# Reading a minibinder's interface with a bacterial isomerase

Target, a bacterial isomerase: MQLDIFQVDAFSATPFGGNPAAVCPLQAWLPDATLQRIAAENNLSETAYFVRNGEGFELRWFTPTVEVDLCGHATLAAAWVLFEQLHEPSDVLRFTTRSGELRVRRDGERLSMDFPAKQPVAVEIAPGLLHALGLSSAQALYRTDDYLLVVEDEASIAGLTPDFAALARFDVRGIAVTAPGREFDFVSRWFGPNVGVNEDPVTGSAHTSLAPYWAARLGKKRLSAQQGGARKGQLWCEVLDNGRVLISGQGALYLKGTIFL

Starting binder, 78 residues: RKSEEELRAEFERNMREIAADAFRSSLAIFLNEFAEETGGGGSEEEFAEAFGAWLANFAVQMADIYNFQRRWLEERLR

Modelled complex:
Amino acid sequence: MQLDIFQVDAFSATPFGGNPAAVCPLQAWLPDATLQRIAAENNLSETAYFVRNGEGFELRWFTPTVEVDLCGHATLAAAWVLFEQLHEPSDVLRFTTRSGELRVRRDGERLSMDFPAKQPVAVEIAPGLLHALGLSSAQALYRTDDYLLVVEDEASIAGLTPDFAALARFDVRGIAVTAPGREFDFVSRWFGPNVGVNEDPVTGSAHTSLAPYWAARLGKKRLSAQQGGARKGQLWCEVLDNGRVLISGQGALYLKGTIFL
Amino acid sequence: RKSEEELRAEFERNMREIAADAFRSSLAIFLNEFAEETGGGGSEEEFAEAFGAWLANFAVQMADIYNFQRRWLEERLR
């Protein structure tokens, strides 16, 4: 059996940026064990699989070890393959997933996904958090599923010295450290040792709370953002009046090939 | 070159618009989250408690927004 495979750097216009994902278009679903073994062989953060179903597609995501319920950057990667490699004629893709229907719209050079926004809740800075990040101070701490730690500037972000073992002791999915940006409205880094990702180059789901936070603070509904340390990606966010966020980015093809089974 | 009075008036106009936008957005998010958490079936008492918590958090948010914007004004007045 032969299958097509693409490796796409999501949230980047060029290779070597953003967050890499594998994408395997399928004509029909394979056994779950086979999908899992392919994802393990690929050894990227996620492999996305899709199958056409009427006017839309079924979409599933596998880490090297498990199927997940939702993955933003792998959804963008899958949409990028459909638009740029498979030339889907519509400007809107509909995906049926374990987390419900997802829609991805082409808007010029960007692909846009619509997600529920998350309300950041102000909390006291947790003891030990600043030390675990190599910081002496921060402006504020907010919580959703993640901590959102607000710091003064990009230099504070660049100078972080995360102790992942210490960070893993906080009862959150991940820790976003964020600041106003010089070229972008805001910047961030995201650390998730509790979910097996010490630092994620681009965390689309974290922007469902970062975007409402910064939109309110900056007085803007449309925001540009950059995430990452050494490896960086770019996102564009729009906070909508209905309590949702559009999260947009570009994609770049790194690898196109054939899997032999 | 804007006078101090002109800069303070501009700040106050901007803050009213920012506050209205922040309120609208935060309330919309709250309503969506409440509906999701309760499956659309929250009681009036559950809503009142959640709303009170949201309002307290929104007040903290507005103080932070005000302080962020006030630093902008202070830099301009130097």

The site combines a helical stretch of the target (P212 to L218), loops around Q119, G219 and N242, and strand residues such as Y142. The binder meets it with two helices, the first carrying I18, S26 and I29, the second D64, I65 and F68. Throughout, residues numbered above 100 belong to the target and the rest to the binder.

All structures and outcomes here are computed, not measured. Each step edits the reference, meaning the best design so far. Edits come in pairs, so explanations are inferences and neither edit's effect is isolated.

## Step 1

What do N14R and R16P, both in the first helix, do to the starting design?

Prediction: The pair ranks higher and becomes the reference. N14 has no lasting contact, whereas the longer R14 hydrogen-bonds to the backbone of G219, a plausible source of the gain. Position 16 stays off the target before and after. Elsewhere, Q61 gains contacts with Y142 and R217.

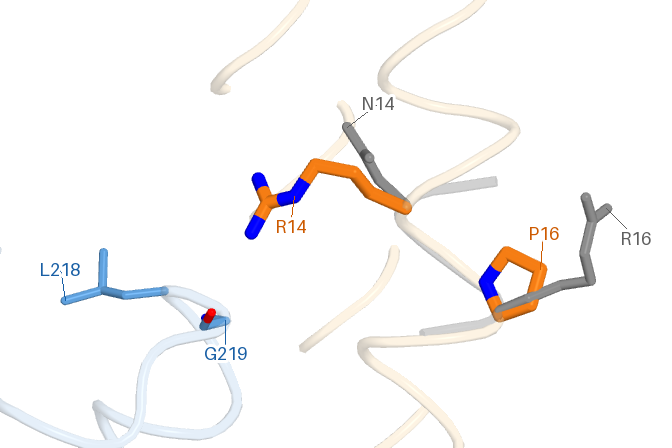
N14R and R16P near target L218 and G219, with old side chains gray, new ones orange and target residues blue. Each close-up shows one of several predicted models, with close polar atoms joined by dashes; the text goes by what most predictions agree on, which may be fewer bonds.

## Step 2

How do I65W and Q69T fare in the second helix?

Prediction: They underperform badly in silico. I65 rests against A216 and R217; tryptophan bonds to the R217 backbone but leaves A216. Threonine seems too short to keep Q69's hydrogen bond to that backbone, and D64 loses its salt bridge with R217.

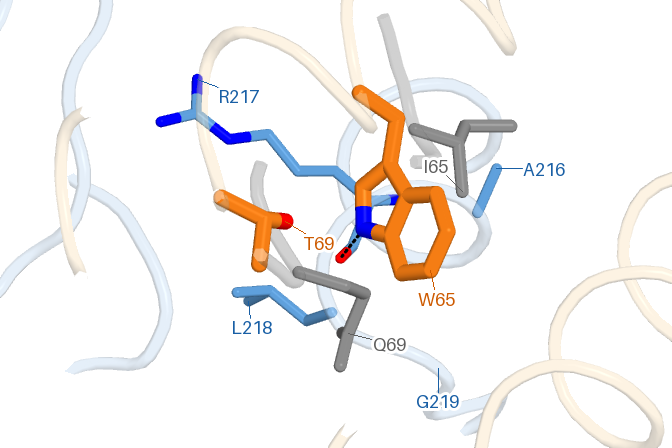
I65W and Q69T beside target A216 to G219.

## Step 3

What follows from I29F with F68R?

Prediction: The design ranks far lower, and the model cannot place it reliably. In the reference, I29 nestles among A117, K118, Q119, P212 and G243, where a ring may not fit. F68 lies against P180, W214, R217 and L218, so arginine there could be repelled by R217.

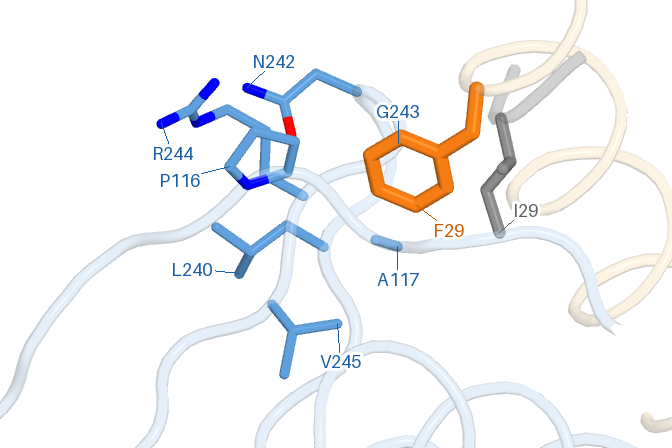
I29F laid onto the reference pose, with target P116, A117, N242 and G243.

## Step 4

What is the effect of N32D and D64E?

Prediction: Predicted affinity is much lower. N32 hydrogen-bonds to the N242 backbone, while aspartate, lacking the amide's donor group, only grazes P116 and G243. E64 keeps D64's links to Y142 and R217 but loses the hydrogen bond to Y213. Even similar side chains can bond differently.

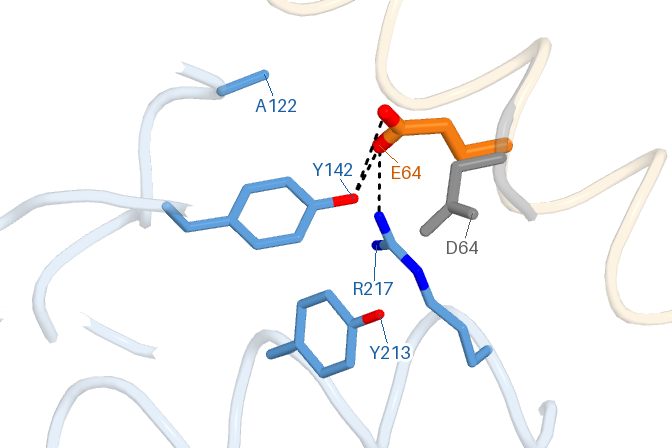
D64E among target A122, Y142, Y213 and R217.

## Step 5

What happens with I29G and D64G, one in each helix?

Prediction: The pair is expected to hurt greatly, and no dependable binding pose emerges. Glycine removes both I29's nonpolar packing and D64's bonds to Y142, Y213 and R217. Its flexibility may also loosen the helices.

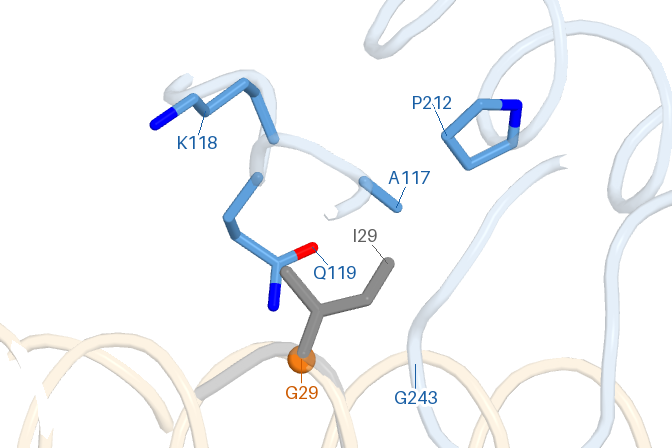
I29G laid onto the reference pose, with target A117 to Q119, P212 and G243.

## Step 6

How does the binder respond to S26A and E33K?

Prediction: It ranks lower. S26 and E33 both hydrogen-bond to Q119. Alanine still touches that residue but has no hydroxyl to offer, and K33 makes no lasting contact, perhaps because it shares the charge of nearby K118.

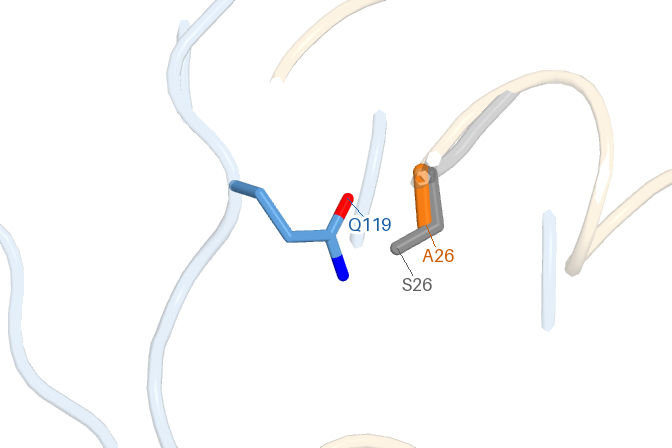
S26A next to target Q119.

## Step 7

Where do F30G and I65E leave the design?

Prediction: It falls far below the reference, with its placement uncertain. Glutamate puts a charge where I65 makes nonpolar contact with A216 and R217. F30 only brushes Q119, so any cost of removing it may lie in the binder's own fold.

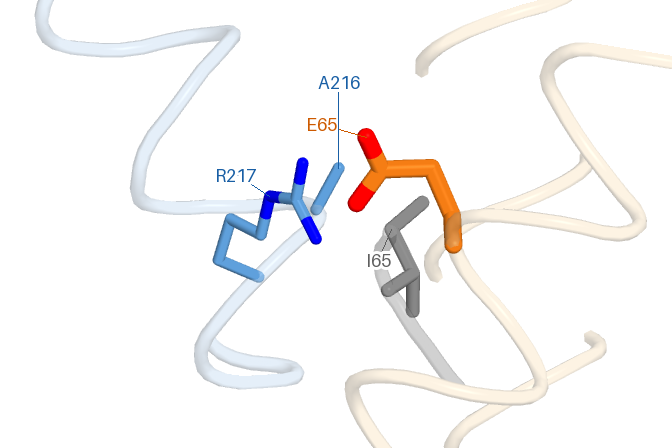
I65E by target A216 and R217.

## Step 8

What comes of Q61F and Q69R in the second helix?

Prediction: The pair outperforms the reference in silico and replaces it. F61 gives up glutamine's hydrogen bonds to P120 and R217 and settles against P120, Y142, Y213 and A216, a largely nonpolar patch that should suit a ring. R69 keeps the bond to the R217 backbone and adds packing against that residue. Elsewhere, D21 gains a salt bridge with K221.

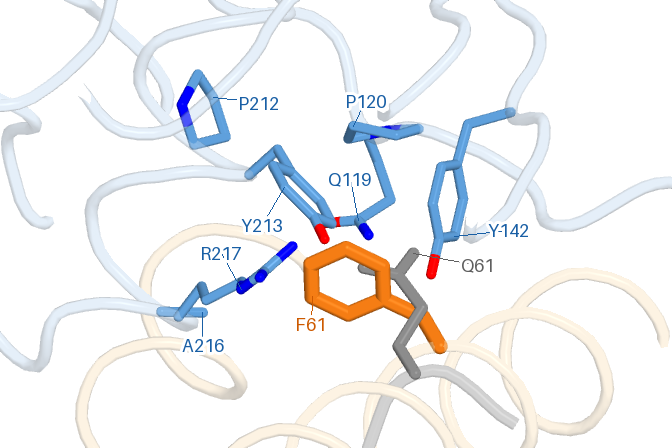
Q61F among target P120, Y142, Y213 and A216.

## Step 9

How do N32Y and F68H compare with the reference?

Prediction: Predicted affinity is lower. Y32 leans on P116 but gives up the hydrogen bond to N242. The smaller, more polar H68 keeps F68's contacts with Q139 and R217 while losing A140.

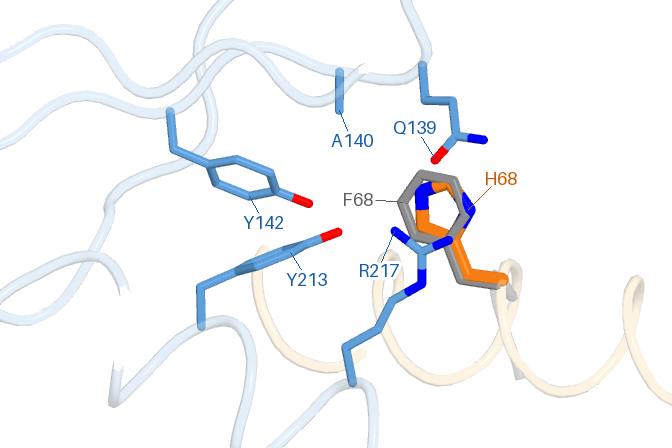
F68H near target Q139, A140 and R217.

## Step 10

What changes with R14T and F61L?

Prediction: The design ranks much lower. T14 loses the bond to G219. L61 still meets Y142 and Y213 but no longer P120 or A216, suggesting that this patch rewards a broad side chain as well as a nonpolar one.

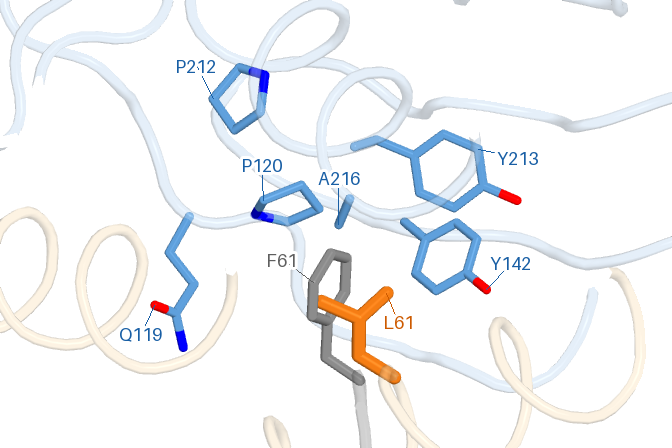
F61L with target P120, Y142, Y213 and A216.

## Step 11

What do I18Q and D21Y do in the first helix?

Prediction: Together they are expected to hurt substantially. The polar Q18 stays on G219 but loses isoleucine's contact with A216. Y21 lies against K221 without the charge needed for D21's salt bridge. R14's bond to G219 also disappears.

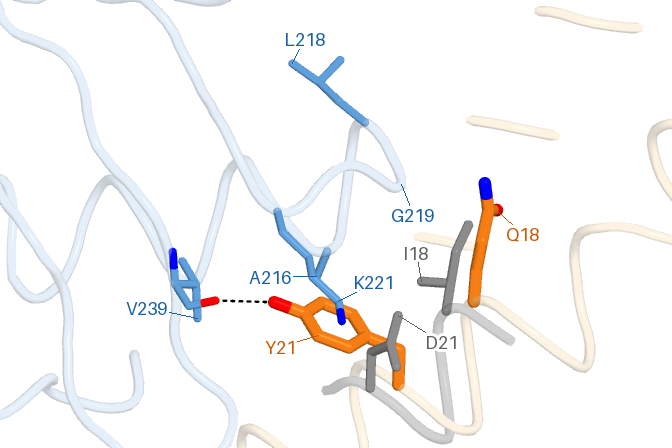
I18Q and D21Y near target A216, G219 and K221.

## Step 12

How does the design do with F58Q and R69Q?

Prediction: It underperforms by a wide margin in silico. Q69 keeps the backbone bond to R217 but loses arginine's packing, and the D21 salt bridge goes too. Position 58 only skims Q119 either way, so its target contacts explain little; the phenylalanine may support the binder's fold.

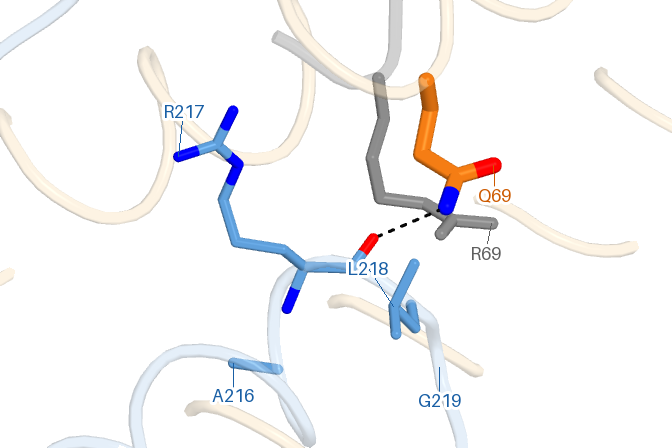
R69Q beside target A216 to G219.

## Step 13

What results from S26Q and D64V?

Prediction: Predicted affinity drops sharply. Q26 preserves serine's hydrogen bond and packing with Q119. Valine, however, cannot make D64's hydrogen bond to Y142 and hardly reaches it. F61 also slips from P120 and Y142, suggesting a wider disturbance.

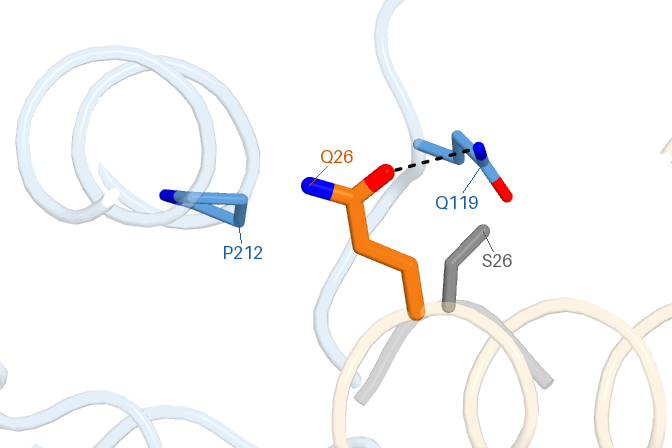
S26Q by target Q119 and P212.

## Step 14

How do A28N and R69V rank?

Prediction: They rank lower. N28 keeps alanine's contact with N242 and adds a hydrogen bond to the D241 backbone. V69 loses both bond and packing at R217, which probably outweighs that addition.

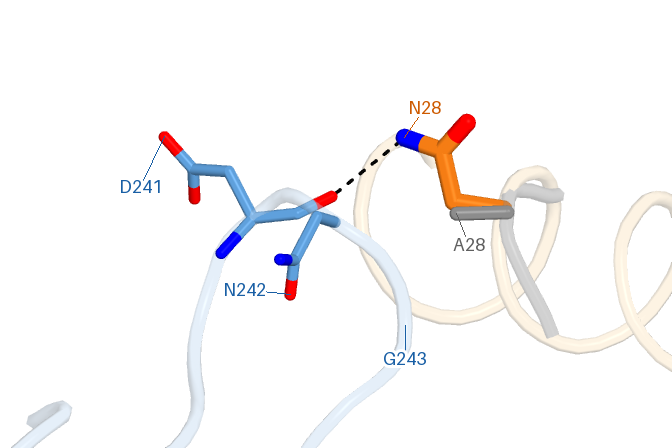
A28N alongside target D241, N242 and G243.

## Step 15

What is the outcome of I29V with F61Q?

Prediction: The design is far behind in silico. Valine, a carbon shorter, keeps A117, Q119 and G243 but loses K118. Q61 leaves the patch that F61 covers and only grazes Q119 and R217. This fits the benefit of a ring inferred in steps 8 and 10.

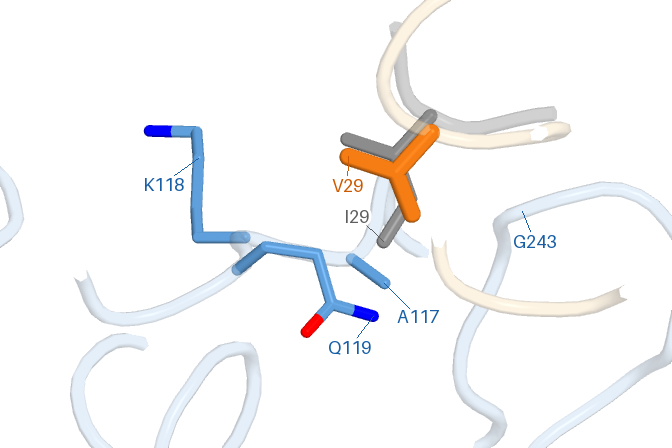
I29V against target A117, K118, Q119 and G243.

## Step 16

What difference do S25V and E33Q make?

Prediction: The ranking is essentially unchanged, and the reference stays. V25 packs against V239, which serine only skims, while neutral Q33 loses the salt bridge with K118. The D21 salt bridge also goes. Gains and losses may cancel, or each may matter little.

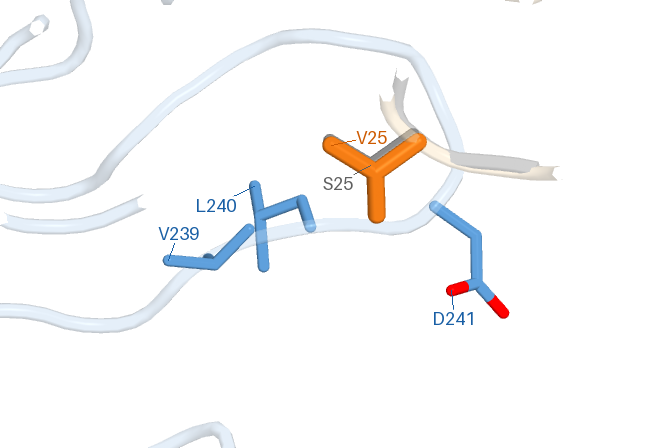
S25V near target V239, L240 and D241.

## What this target wants

The best design comes from step 8 and carries N14R, R16P, Q61F and Q69R. It ranks far above the start, and its predicted interface is confident.

Final binder: RKSEEELRAEFERRMPEIAADAFRSSLAIFLNEFAEETGGGGSEEEFAEAFGAWLANFAVFMADIYNFRRRWLEERLR

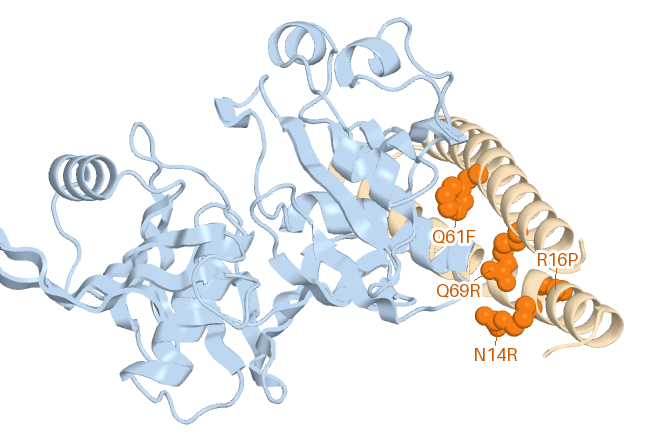
The final complex, with the target pale blue, the binder pale orange and side chains that differ from the start as orange spheres.

The predictions favor nonpolar contacts from both helices: phenylalanine at 61 against P120, Y142, Y213 and A216, isoleucine at 29 between the Q119 and G243 loops, isoleucines at 18 and 65 on A216, and phenylalanine at 68 beside R217.

Around these, they favor arginines at 14 and 69, long enough to reach the backbone of G219 and R217. Aspartate at 64 pairs with Y142, serine at 26 with Q119, asparagine at 32 with N242, and aspartate at 21 with K221, though that salt bridge may be dispensable.

With the caution that every edit had a partner, the predictions argue against resizing I29, shrinking F61, putting charge at 65 or 68, shortening the arginines, or replacing N32 or D64. F30 and F58 also seem worth keeping, although they scarcely meet the target.